# Designing a minibinder against ribosomal protein uL5

The target is uL5, a protein of the large ribosomal subunit, from the Parcubacteria group.

Target sequence: MTAEKIQFADDAKSLTNEIEKIVVNIGVGKISGEVNFEDKTLPSIIEDVSLITGQKPSVRSAKKSIAGFKLREGTPVGVVATLRGQRMVLFLEKLIKVVIPRIRDFRGIKTESVDEGGNLSIGVRENIVFPEINPEVTKASFGVQITIVPKWKKNKEEASEYFKKIGIPFKKKES

Starting minibinder, 70 residues: QFFPNEYTKKSYLREKGDKRATANLYLNKDGEVEMIEFISTDDTLPIYLEGMPLEEAEEIMEEIMEELLQ

The target site centres on strands bearing K21, V23, S121, G123, Q145 and T147. Around them lie an acidic loop with D115 and E116, a hydrophobic patch at I66 and F69, and basic residues including R60, K63, R125 and K153.

Nothing here is measured in a lab: structures and outcomes alike come from computed predictions. Each round edits the baseline, the best design so far.

## Round 1: Y48L

Our model suggests that Y48L has little effect on recognition of the target. Binder Y48, on strand 4, rests against target G27, whereas leucine finds no lasting partner. That contact appears dispensable, and the baseline stays.

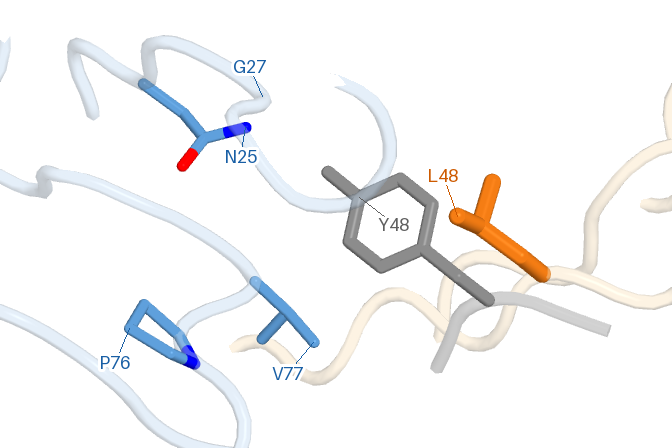
Y48L near target N25, G27 and V77, with the old side chain gray, the new one orange and target residues blue. These views use one predicted model apiece and draw its polar contacts as dashes; a bond that most other predictions lack is treated as absent in the text.

## Round 2: D42Y

Here's my read on the prediction for D42Y: probably no real difference in affinity. Either side chain at this loop position only grazes target K21. A hydrogen bond to K21 shifts from binder T44 to the backbone of binder T41, apparently an even trade. The edit is not kept.

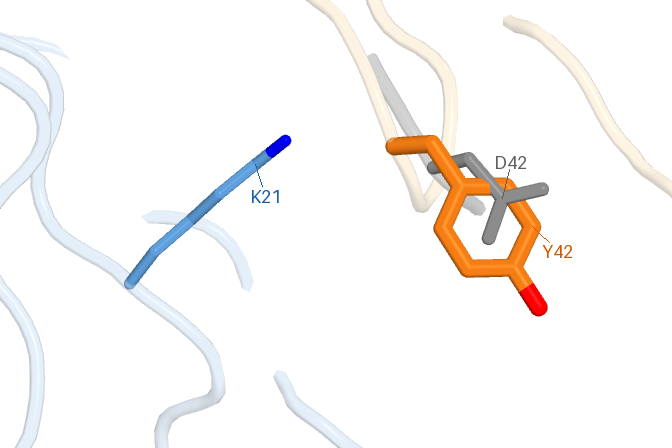
D42Y beside target K21.

## Round 3: P46N

According to the prediction, the P46N variant binds the target better than the baseline. The proline in strand 4 makes no consistent contact, while asparagine hydrogen-bonds to target Q145. The bond to target K21 again moves from binder T44 to T41, and binder E34 loses its salt bridge to target K30.

The gain may come from reaching the target, or from removing proline, which lacks a backbone NH and generally suits strands poorly. P46N joins the baseline.

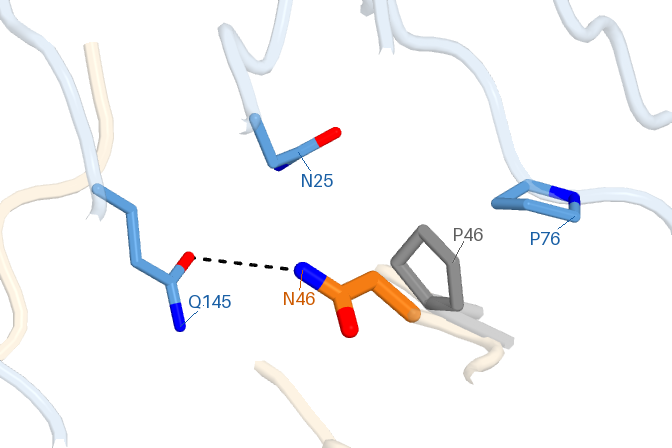
P46N with target N25, P76 and Q145.

## Round 4: E37Q and T41R

Introduced together, E37Q and T41R are a predicted improvement for binding. On strand 3, glutamine keeps glutamate's hydrogen bonds to target S121 and T147 but drops the one to Q145. In the following loop, arginine preserves the backbone bond to target K21 and adds a salt bridge to E20.

A neutral amide may be easier to bury than a carboxylate, and the new charge pair may help, but we cannot divide the credit. Both edits carry forward.

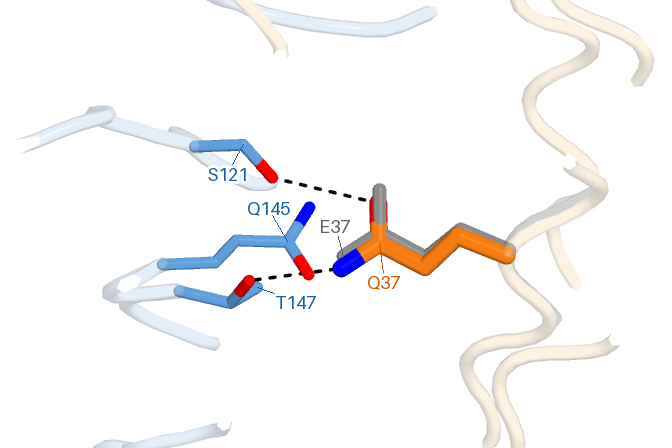
E37Q with target S121, Q145 and T147.

## Round 5: P4I

By the model's reckoning, the P4I variant is a stronger binder than the baseline. Proline in the binder's opening loop lies against target G123 and Q145. Isoleucine keeps both and also reaches S121 and I122, so fuller packing against this strand is a plausible cause. Binder D43 also gains a salt bridge to target K63. We keep P4I.

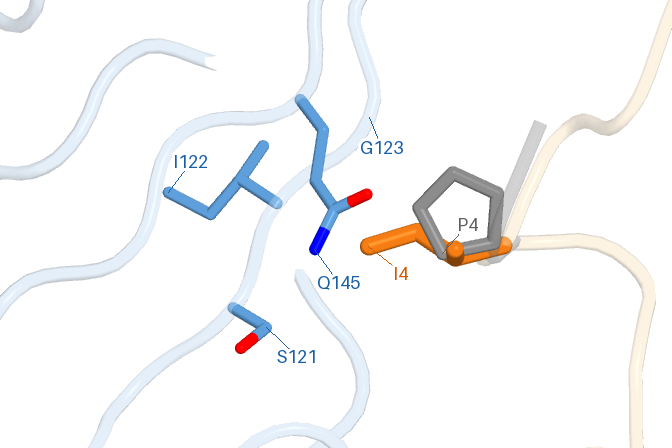
P4I with target S121, I122, G123 and Q145.

## Round 6: N46H and Y48E

After N46H and Y48E, the predicted affinity is about the same. Histidine trades the hydrogen bond to target Q145 for packing against N25. Glutamate stays against target G27 and bonds to the backbone of G29. Either these strand 4 changes offset each other or the Q145 bond is not essential. Neither edit is kept.

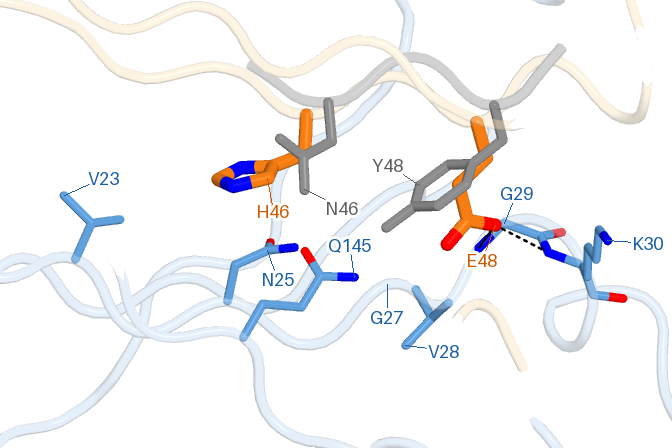
N46H and Y48E with target N25, G27, G29 and Q145.

## Round 7: T22L and R41F

Our model suggests that T22L with R41F severely hinders recognition of the target. On strand 2, leucine still meets target D115 but loses threonine's contact with G117 and hydrogen bond to N119. Phenylalanine gives up the salt bridge to target E20, although it still packs there and its backbone bonds to K21 and now R84. Binder I4, N5 and K9 also lose some packing.

Both edits put hydrophobic groups against polar partners, so either could be responsible. The baseline stands.

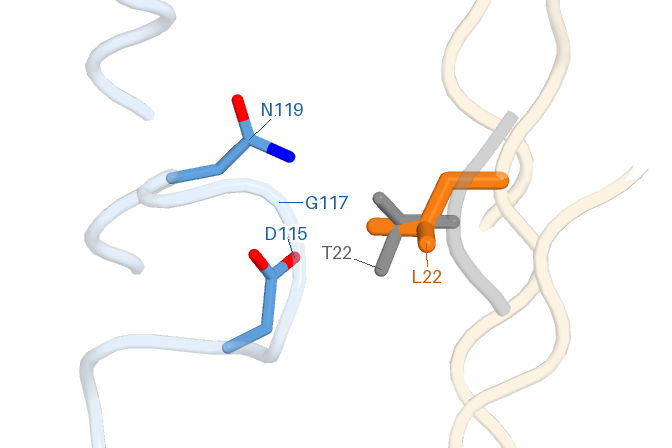
T22L with target D115, G117 and N119.

## Round 8: M52R

My read on M52R is that modelled affinity probably changes little. The loop methionine touches target F69, while arginine has no settled contact, and binder D43 loses its bridge to target K63. Neither interaction seems decisive, and we retain M52.

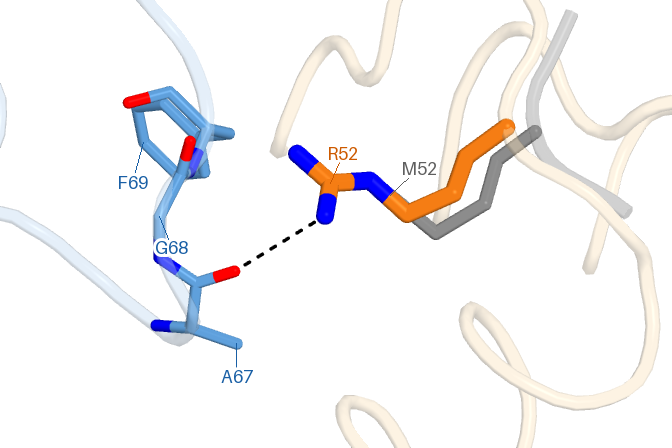
M52R near target A67, G68 and F69.

## Round 9: Q37T and I39L

According to the prediction, the variant with Q37T and I39L binds far worse than the baseline. Threonine loses the hydrogen bonds to target S121 and T147 and merely brushes Q145. Leucine keeps isoleucine's packing against target N119 and T147 but misses V149. Binder N5, K9 and L13 lose contacts too.

Strand 3 seems sensitive to side-chain reach or shape, though neither edit is tested alone. Both are discarded.

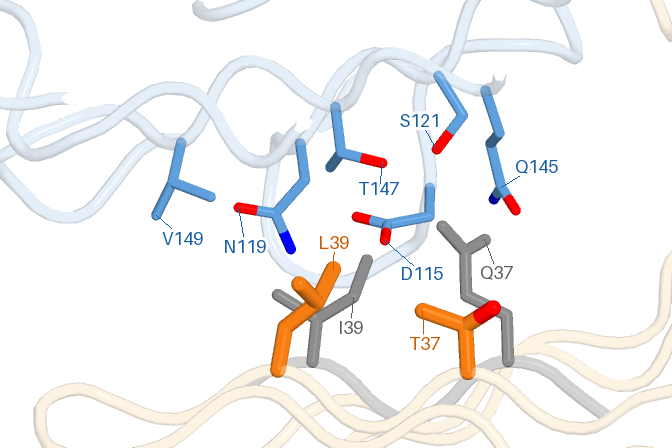
Q37T and I39L with target N119, S121, Q145, T147 and V149.

## Round 10: N5L and N46L

Introduced into this binder, N5L and N46L are a large setback for predicted binding. Binder N5, in the opening loop, bonds to the backbone of target G123 and, through its own backbone, to K110. Leucine there only skims K110. At position 46, leucine replaces the bond to target Q145 with packing against N25 and Q145. Binder I4 and L13 also lose packing.

Round 6 tolerates losing the Q145 bond, which points toward N5L without proving it. The baseline keeps both asparagines.

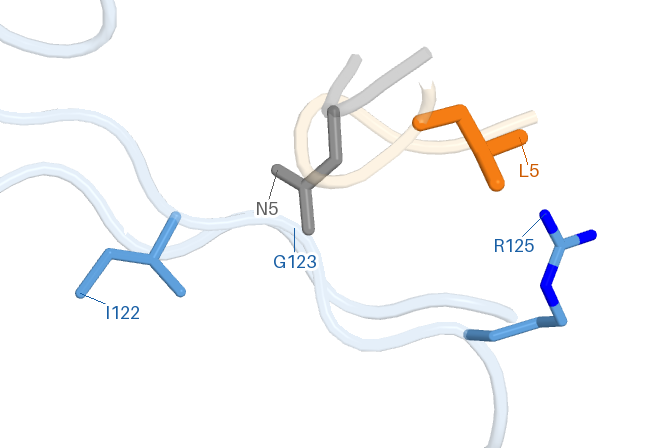
N5L with target I122, G123 and R125.

## Round 11: M35I

By the model's reckoning, M35I makes a weaker binder than the baseline. This strand 3 methionine hardly reaches target Q145, and isoleucine makes no regular contact, so local contacts explain little. The salt bridges from binder R41 to target E20 and binder D43 to target K63 disappear, suggesting an indirect effect. M35 stays.

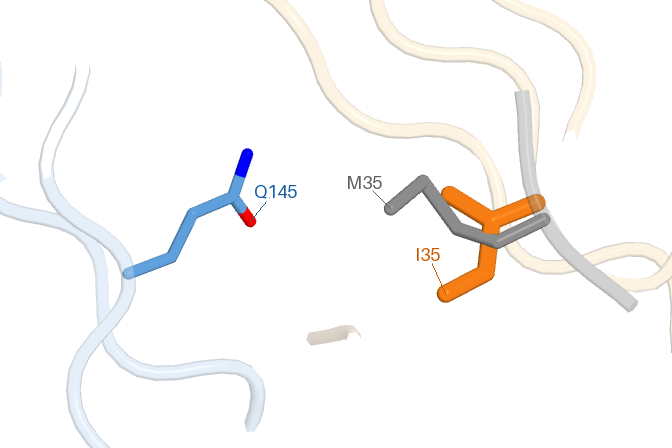
M35I near target Q145.

## Round 12: K9W

After K9W, the computed affinity is lower. Lysine, on strand 1, hydrogen-bonds to the backbone of target E112 and S113. Tryptophan lies against E112, S113 and D115 but makes neither bond, and binder N5 and D43 each lose a polar contact. Lysine's amino group suits backbone carbonyls, and bulk is apparently no substitute. We keep K9.

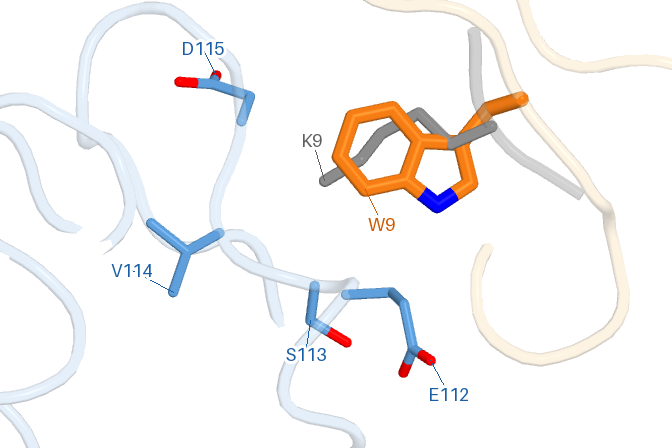
K9W with target E112, S113, V114 and D115.

## Round 13: L45F

Our model suggests that L45F leaves recognition essentially unchanged. Leucine on strand 4 just grazes target R60, while phenylalanine settles against R60 and I66. Binder T44 regains its bond to target K21, but binder K9 loses packing and D43 loses a salt bridge, perhaps cancelling any benefit. The baseline is unchanged.

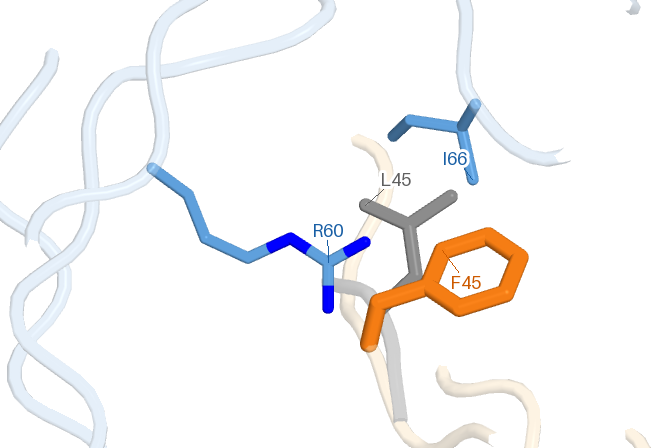
L45F with target R60 and I66.

## Round 14: E6K and I64V

Here's my read on E6K with I64V: probably no real difference in predicted affinity. In the opening loop, E6K replaces a salt bridge to target R125 with a nearby like charge. On the helix, valine packs against target I66, which isoleucine scarcely meets. Binder I47 and E63 gain contacts with target F69 and A67, respectively.

The salt bridge may matter little, or the added packing may compensate. Neither edit carries forward.

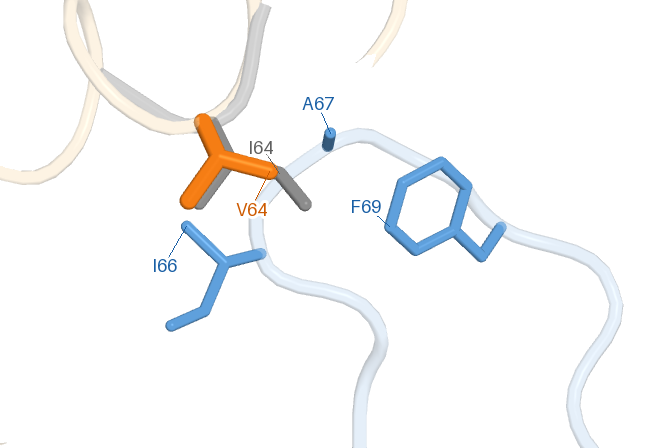
I64V with target I66, A67 and F69.

## Round 15: E6Y and K9I

According to the prediction, the variant with E6Y and K9I binds worse than the baseline. Tyrosine loses the bridge to target R125 and only brushes S113. Isoleucine cannot make lysine's hydrogen bonds and hardly contacts target E112. Binder I4 loses much of its packing, although binder F3 picks up target G143.

Rounds 12 and 14 make the loss of K9 the likelier cause. Both edits are set aside.

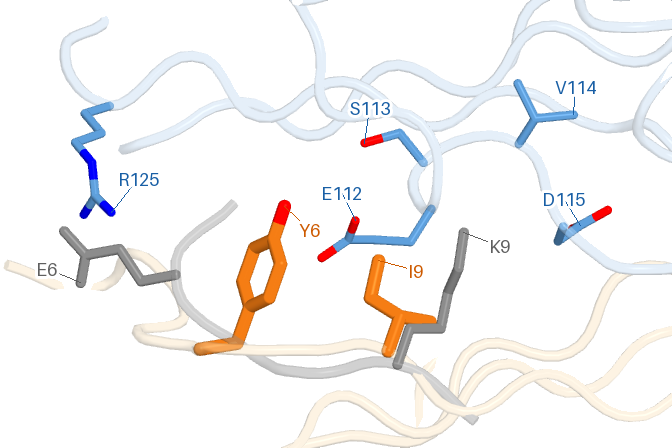
E6Y and K9I with target E112, S113, D115 and R125.

## What this target wants from a binder

The best design is the round 5 baseline, carrying P4I, E37Q, T41R and P46N. It is predicted to bind far better than the start, with a confidently modelled interface.

Final sequence: QFFINEYTKKSYLREKGDKRATANLYLNKDGEVEMIQFISRDDTLNIYLEGMPLEEAEEIMEEIMEELLQ

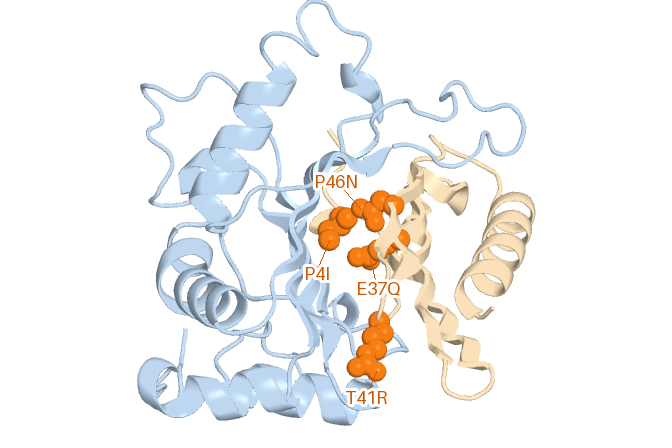
The final complex, with the target pale blue, the binder pale orange and side chains that differ from the start as orange spheres.

The predictions favor close packing interleaved with well-placed polar groups. Binder I4 supplies a branched hydrophobic side chain against target S121 to G123, and binder K9 donates hydrogen bonds to the target backbone at E112 and S113. Position 46 does better with asparagine than proline, and position 35 with methionine than isoleucine. Single edits support each of these preferences.

Paired edits support the rest less directly. They favor amides at binder 5 and 37, facing target G123 and the S121 and T147 pair, respectively. They also favor a small hydroxyl side chain at binder 22 for target N119, isoleucine at 39 to reach target V149, and arginine at 41 opposite target E20.

The substitutions tried at binder 42, 45, 48 and 52 make little predicted difference, as does the E6K and I64V pair. What the predictions most consistently disfavor is replacing polar contacts with hydrophobic bulk: every variant that does so at binder 5, 9, 22 or 41 falls behind.